The target is a (2Fe-2S) ferredoxin domain-containing protein from Chloroflexota, possibly one domain of it.

Target sequence: MTDETNEDLSEARAEAERRGVGDYGRHVFICTGPDCTTPEEGTAAWTRLKRAVGELNARDDEPPIYRTKVGCLRICESGPVAVVYPEGRWYAGLDPEALDRVIAEDLGEGRPVPEHLIGENPLSLED

The site spans helical stretches around Arg18 and Lys50, a strand bearing Arg67, and neighboring loops. The binder is an 87-residue miniprotein.

Starting design: GSFEFPEDGALIKVRIDRIVDTEEAVDVVVTMRNVDPDDALYFAFMAANYIRADQGYPRSKYPKLQISVSQEGDAVRARLRFIRRPQ

Structure prediction before any mutation:
């Protein structure tokens, strides 16, 4: 009884640890779904974000950034749409230049990019 | 040893070539296959995360990581230097 349930979760827990769950300081979610953007634009945005986050994390001067591609963030307008936590900064209209600015200024330096910011809802628990 | 991890539908293969433990750091040298050289640092960081978890180099004891990469034939070689916290 317990063996089947625990074994399934044990592998998932091990993989989460290997992926750095519990060890990152910021989490960016980007919507690349069809109601948000075209498939080509979505794939390009994800590929760009993936490479950029890898470069930022390799600098090792801040806690790592975790990244997730999602199908919908429920803002189905002016995609791609992204949100950065724990700051809760929501961005839209993330064409390549806008995405590059969010990467450099927000993910890289911790500064908002007001021209693309559509909302804020910080999720701050402790320092 | 060796391990693999999936990334965007590809299976990245990592072989640990050497582990050198010194007073200041642990150096882990790996060879990675099926890696686009333009993404070498990204995949080296991912491999380092797996090594931290599986080989026992958590950030609480090894807070700093230095990565160097080089092309070696059709593979990417990486030196992952896990630097100990000062006592």
């Amino acid at each position: 009884m317990t063996d089947e349930t625990n074994e399934d979760l044990s592998e998932a827990r091990a993989e989460a640890e290997r992926r750095g769950v519990g060890d990152y300081g910021r989490h960016v979610f980007i919507c690349t779904g069809p109601d948000c953007t075209t498939p080509e634009e979505g794939t390009a945005a994800w590929t760009r974000l993936k490479r950029a986050v890898g470069e930022l994390n390799a600098r090792d001067d801040e806690p790592p950034i975790y990244r997730t591609k999602v199908g919908c963030l429920r803002i189905c307008e002016s995609g791609p749409v992204a949100v950065v936590y724990p700051e809760g900064r929501w961005y839209a209209g993330l064409d390549p230049e806008a995405l590059d600015r969010v990467i450099a200024e927000d993910l890289g330096e911790g500064r908002p990019v007001p021209e693309h910011l559509i909302g804020e809802n910080p999720l701050s628990l402790e320092d | 040893g060796s391990f693999e991890f999936p990334e965007d539908g590809a299976l990245i293969k990592v072989r640990i070539d050497r582990i050198v433990d010194t007073e200041e750091a642990v150096d882990v040298v790996v060879t990675m296959r099926n890696v686009d050289p333009d993404d070498a640092l990204y995949f080296a960081f991912m491999a380092a995360n797996y090594i931290r978890a599986d080989q026992g180099y958590p950030r609480s004891k090894y807070p700093k990581l230095q990565i160097s990469v080089s092309q070696e034939g059709d593979a990417v070689r990486a030196r992952l230097r896990f630097i100990r916290r000062p006592q």

All structures and binding outcomes here are computational estimates, and none has been measured. Each mutant changes the working design, the best binder so far, and replaces it only if predicted to be better.

Q: Is the loop mutant Arg59→Lys/Pro63→His a downgrade from the working design?

A: No, it is predicted to be a lateral move. Lysine keeps arginine's salt bridge to the target's Asp23 but loses its packing on Pro64, while His63 only grazes the target's Asp60. Preserving the positive charge may be enough.

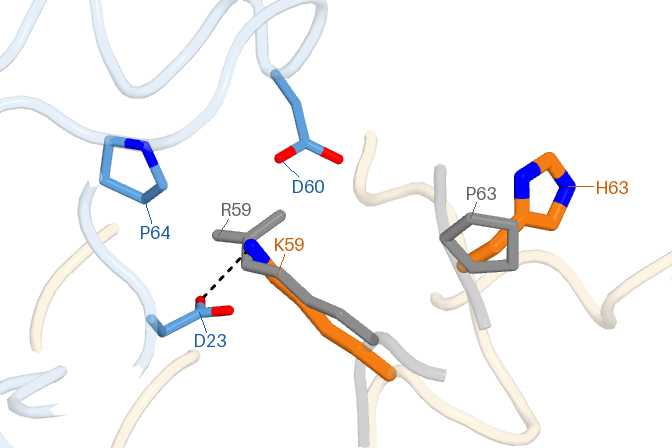
Arg59→Lys/Pro63→His near the target's Asp23, Asp60 and Pro64, with old side chains gray, new ones orange and target residues blue. Dashes in these pictures mark polar contacts in a single prediction; the text counts only contacts that most of the models share.

Q: What would you expect from Pro6→Asp/Arg59→Leu?

A: Expect weaker binding. Pro6, in the first strand, makes a backbone hydrogen bond to the target's Arg19, and leucine cannot reproduce Arg59's salt bridge. The mutant has no reliable pose, and either change could be responsible.

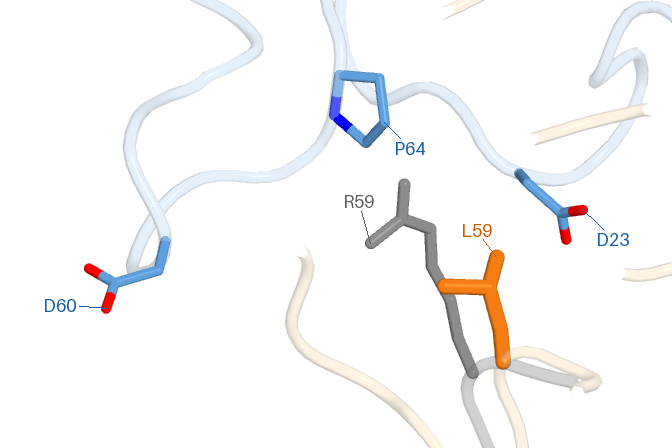
Arg59→Leu with the target's Asp23, Asp60 and Pro64.

Q: How do the loop changes Asp8→Asn/Arg59→Glu affect predicted binding?

A: Decline. Asparagine removes the charge that pairs with the target's Lys50, and glutamate would put an acid by the target's Asp23. Both plausibly hurt, though the new contacts are uncertain.

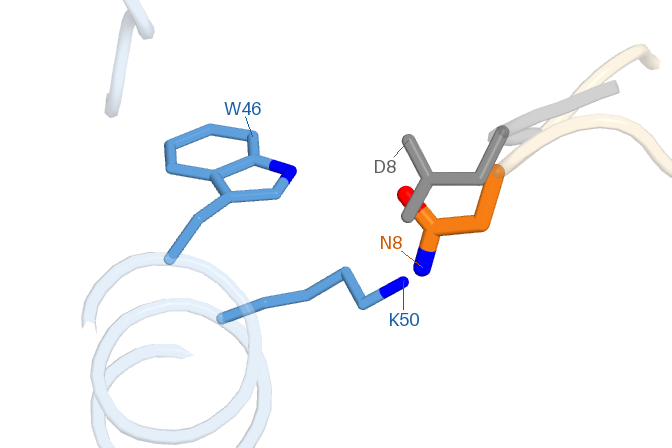
Asp8→Asn, laid onto the earlier pose, with the target's Trp46 and Lys50.

Q: Which bin suits Phe45→Gln/Tyr57→Phe: stronger binder, weaker binder or no change?

A: Weaker binder, by prediction. Phe45, on the first helix, rests against the target's Asn57 and Pro64, whereas the binder's loop residue Tyr57 has no lasting contact. Losing the ring at 45 is the likelier cause, but no dependable pose confirms it.

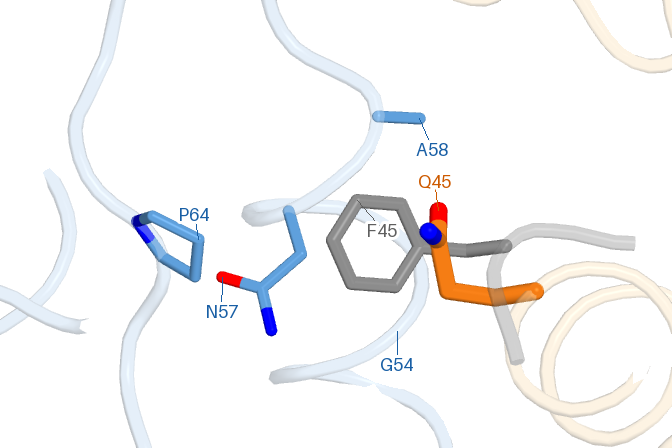
Phe45→Gln with the target's Gly54, Asn57, Ala58 and Pro64.

Q: Is Pro6→Asn a stronger binder?

A: No, it is predicted to bind about as well. The hydrogen bond to the target's Arg19 survives, as a backbone contact can. The binder's Arg59 loses its salt bridge to Asp23, suggesting that this pair is not essential in itself.

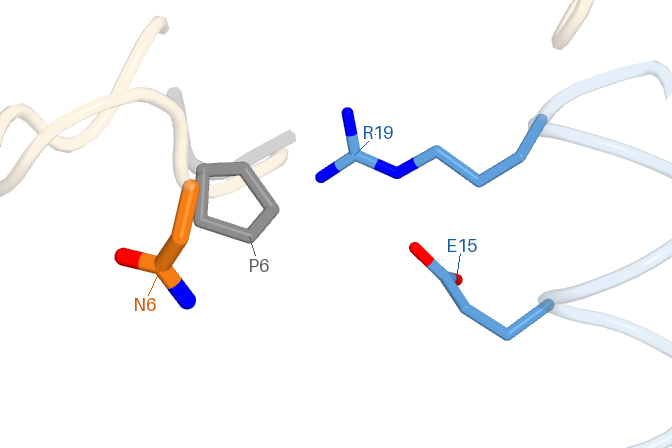
Pro6→Asn with the target's Glu15 and Arg19.

Q: Should Leu41→Asn/Phe43→Asp, both on the first helix, count as a downgrade?

A: No, it is a predicted upgrade and becomes the working design. Leu41 only brushes the target's Ala58, while Asn41 settles against Gly54. Neither residue at 43 makes steady contact. Nearby, the binder's Asp38 takes over the salt bridge to Arg51 from Asp39, and its Tyr42 loses a hydrogen bond to Arg67. Extra negative charge may suit this basic region, but neither change can be credited alone.

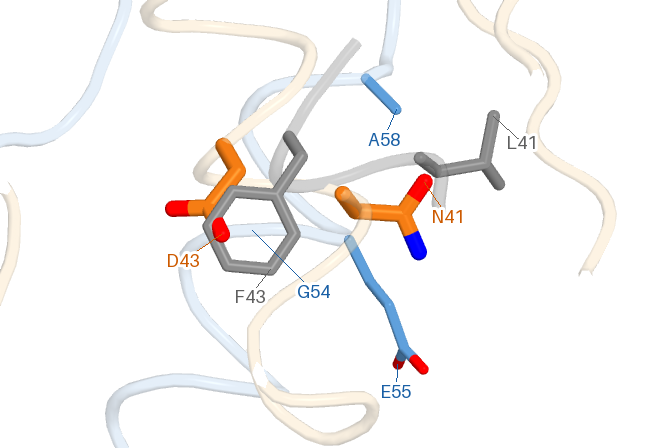
Leu41→Asn/Phe43→Asp with the target's Gly54, Glu55 and Ala58.

Q: What should happen to binding with Glu7→Asp/Asn49→Gln?

A: Expect it to weaken. Glu7, in the first strand, bridges the target's Arg19 and Arg67. Asn49, on the helix, hydrogen-bonds to the target's Tyr66 and Arg19 backbone. Both changes keep the chemistry but alter the reach, which may matter, although no trustworthy pose emerges.

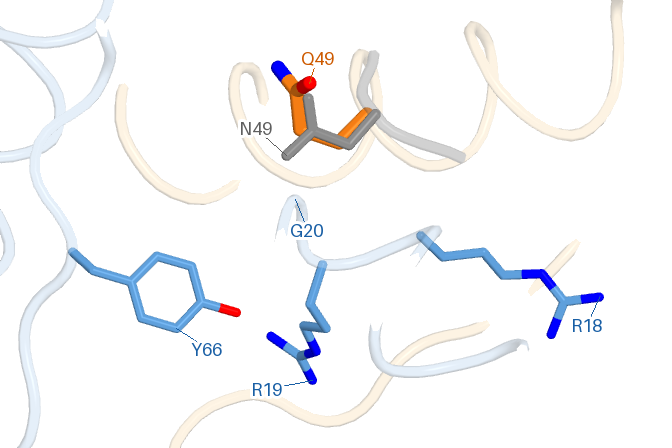
Asn49→Gln with the target's Arg18, Arg19, Gly20 and Tyr66.

Q: What verdict describes the predicted effect of Asp38→Ile/Gln66→Asn?

A: Decline. The binder's loop residue Asp38 packs on the target's Thr47 and pairs with Arg51, while its Gln66, in the fourth strand, hydrogen-bonds to Asp60. Isoleucine has no charge and asparagine may fall short, but the model cannot place the mutant securely.

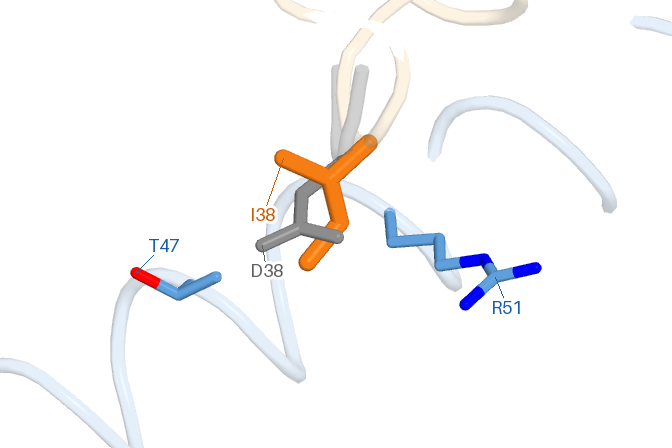
Asp38→Ile with the target's Thr47 and Arg51.

Q: Does Glu7→Gln/Arg59→Ala sort as stronger, weaker or unchanged?

A: Much weaker, the prediction says. The changes remove the charges that meet the target's Arg19 and Arg67 at one position and Asp23 at the other. Losing both probably explains why no convincing pose remains.

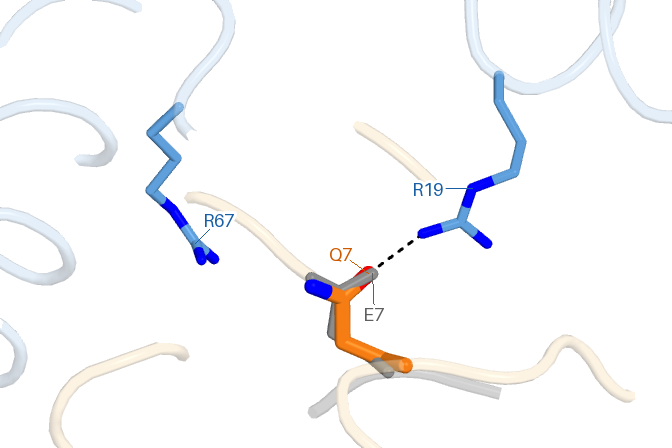
Glu7→Gln with the target's Arg19 and Arg67.

Q: Does Ala53→Glu, on the first helix, make a stronger binder?

A: No, predicted binding is far weaker, from this change alone. Ala53 lies against the target's Arg18. Glutamate might seem a natural partner for arginine, yet the mutant has no reliable pose. The spot is probably too tight, and the target's neighboring Glu17 may repel an acid.

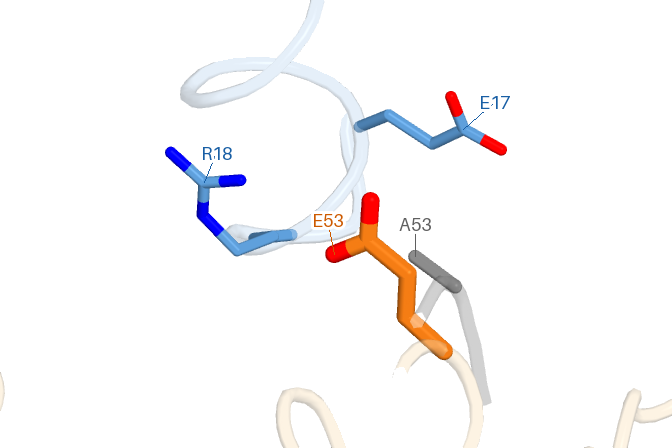
Ala53→Glu with the target's Glu17 and Arg18.

Q: Is Asn41→Tyr/Arg59→Phe a step down?

A: Yes, a large one by prediction. Asn41 sits against the target's Gly54, where tyrosine may be too bulky, and Phe59 offers no charge to the target's Asp23. With the pose uncertain, the two effects cannot be separated.

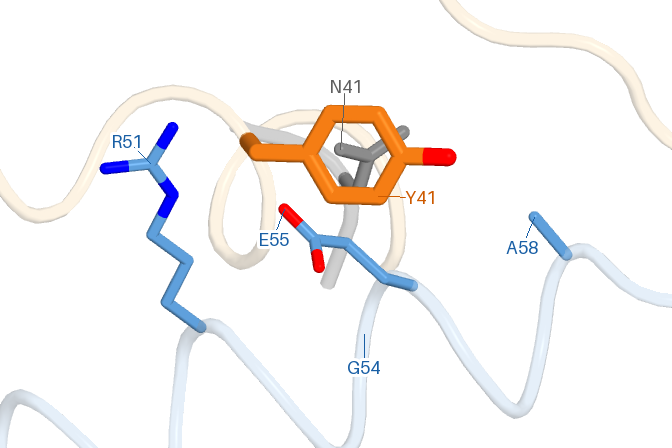
Asn41→Tyr with the target's Arg51, Gly54, Glu55 and Ala58.

Q: What would you expect of Asp54→Ser/Gln66→Ser?

A: Expect far weaker binding. The binder's helical Asp54 forms a salt bridge with the target's Arg18, and its Gln66 packs on and hydrogen-bonds to Asp60. Serine is neutral and short, so both links are probably lost, though the new arrangement is unresolved.

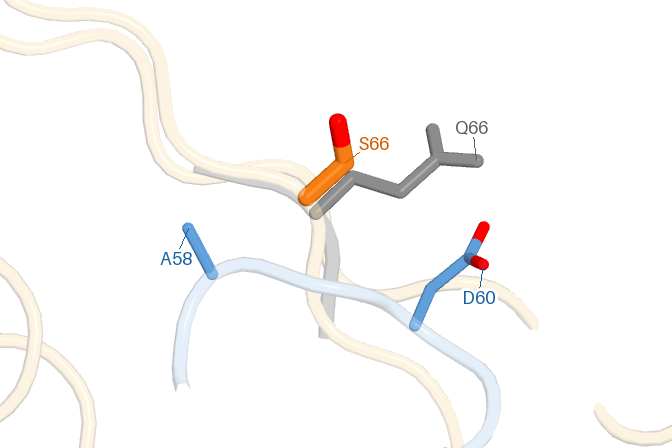
Gln66→Ser with the target's Ala58 and Asp60.

Q: What is the predicted consequence of Tyr42→Asp, on the first helix?

A: Improvement, and a large one, making this the working design. Tyrosine packs on the target's Val53, Gly54 and Arg67. Aspartate packs on Lys50 and Gly54 and forms a salt bridge with Arg67. The binder's Glu7 also gains a salt bridge to Lys50, and its Asp36 one to Arg51, while its contacts with the target's Tyr66 disappear. This single change suggests that the basic patch prefers a compact acid to an aromatic ring.

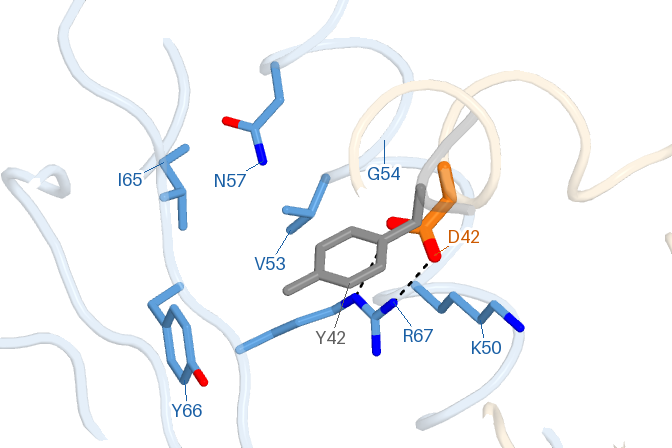
Tyr42→Asp with the target's Lys50, Val53, Gly54 and Arg67.

Q: Where does Asp8→Tyr/Asp54→Glu belong: stronger, weaker or no change?

A: It is predicted to be far weaker. Asp8 now hydrogen-bonds to the target's Trp46 and pairs with Lys50 and Lys69, a network tyrosine is unlikely to sustain. Glu54 keeps the charge facing the target's Arg18 but is longer. No credible pose shows which matters more.

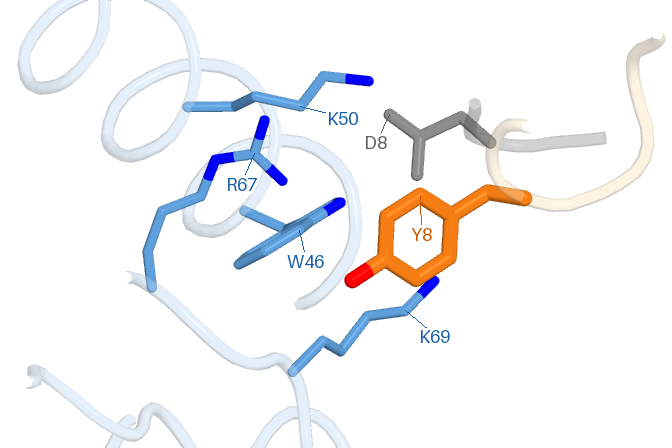
Asp8→Tyr with the target's Trp46, Lys50, Arg67 and Lys69.

Q: Is the helix mutant Phe45→Leu/Asn49→Asp a stronger binder?

A: No, it is computed to be far weaker, with no settled pose. Leucine lacks the flat ring that covers the target's Asn57 and Pro64. Aspartate cannot donate a hydrogen bond, as Asn49 may do to the target's Arg19 backbone. Either loss could account for the result.

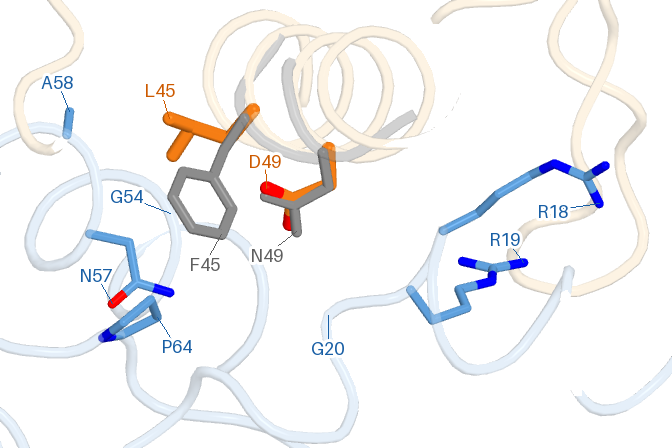
Phe45→Leu/Asn49→Asp with the target's Arg19, Gly20, Asn57 and Pro64.

Q: Should Tyr50→Lys/Lys64→Ser be considered a downgrade?

A: Yes, a large predicted downgrade. Tyr50, on the helix, hydrogen-bonds to the target's Glu15 and packs on it and Arg18. Lysine gains a salt bridge to Glu15 but brings positive charge close to Arg18 and Arg19. Position 64, in the fourth strand, only skims the target's Asp60 either way, so repulsion and the lost ring at 50 seem the likelier causes.

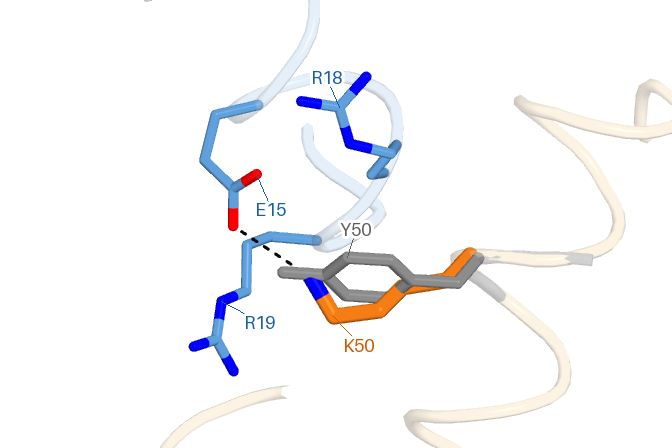
Tyr50→Lys with the target's Glu15, Arg18 and Arg19.

Q: How should Asn41→Glu/Arg59→Glu fare against the target?

A: Expect far weaker binding. Asn41 now hydrogen-bonds to the target's Glu55 and packs on Ala58, while Arg59 packs on Asp23 and Pro64. Each glutamate would face another acid, so repulsion is plausible, though the mutant cannot be placed reliably.

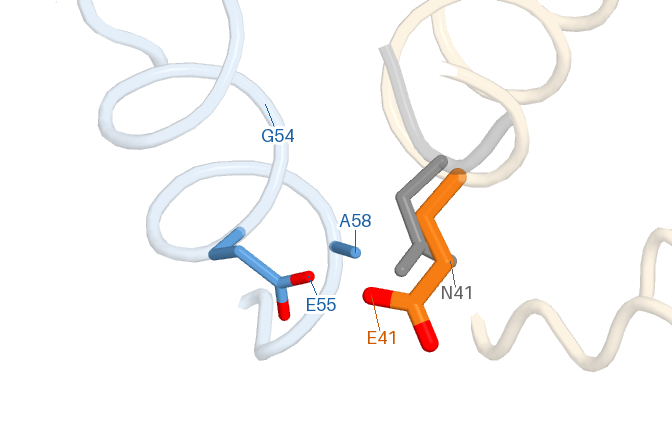
Asn41→Glu, laid onto the earlier pose, with the target's Gly54, Glu55 and Ala58.

Q: Which verdict fits the predicted effect of Asp39→Ala/Asn41→Leu?

A: Improvement, and this becomes the working design. In the loop, Ala39 gives up salt bridges to the target's Lys50 and Arg51 but packs on both. The restored Leu41 trades a hydrogen bond for packing across the target's Gly54, Glu55 and Ala58. The binder's Asp43 now pairs with Lys50, while its Glu7, Asp8 and Asp36 lose salt bridges to Arg19, Lys50 and Arg51, respectively. Better packing may outweigh those losses, but neither change is tested alone.

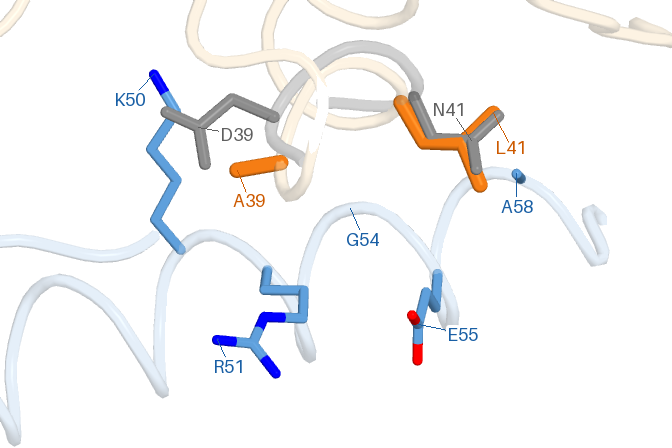
Asp39→Ala/Asn41→Leu with the target's Lys50, Arg51, Gly54, Glu55 and Ala58.

This last mutant is the best overall. It carries Asp39→Ala/Tyr42→Asp/Phe43→Asp, has a confidently modelled interface, and is predicted to bind far better than the starting design.

Final design: GSFEFPEDGALIKVRIDRIVDTEEAVDVVVTMRNVDPDAALDDAFMAANYIRADQGYPRSKYPKLQISVSQEGDAVRARLRFIRRPQ

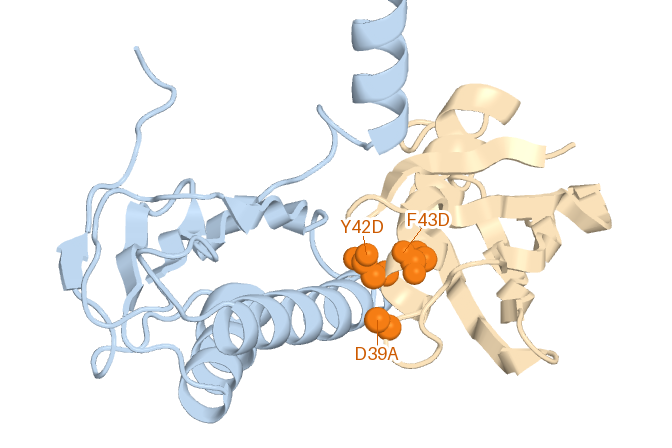
The final complex, with the target pale blue, the binder pale orange and side chains that differ from the start as orange spheres.

The predictions favor a binder that meets the target's Lys50, Arg67 and Lys69 with acids. Asp42 has the clearest support, joined by the binder's Glu7, Asp8 and Asp43. Against the target's Glu15–Arg19 stretch, they favor a small residue at 53, tyrosine at 50, aspartate at 54 and asparagine at 49. The binder's Phe45 covers the target's Asn57 and Pro64, its Leu41 and Ala39 add packing, and position 59 appears to prefer arginine or lysine. Position 6 binds through its backbone and tolerates asparagine.

The predictions argue most directly against glutamate at 53. Paired changes also caution against lysine at 50, acids at 59, glutamate or tyrosine at 41, and removing the ring at 45 or the charges at 7 and 8. A complementary charge seems to help only where the side chain fits and its other neighbors tolerate it.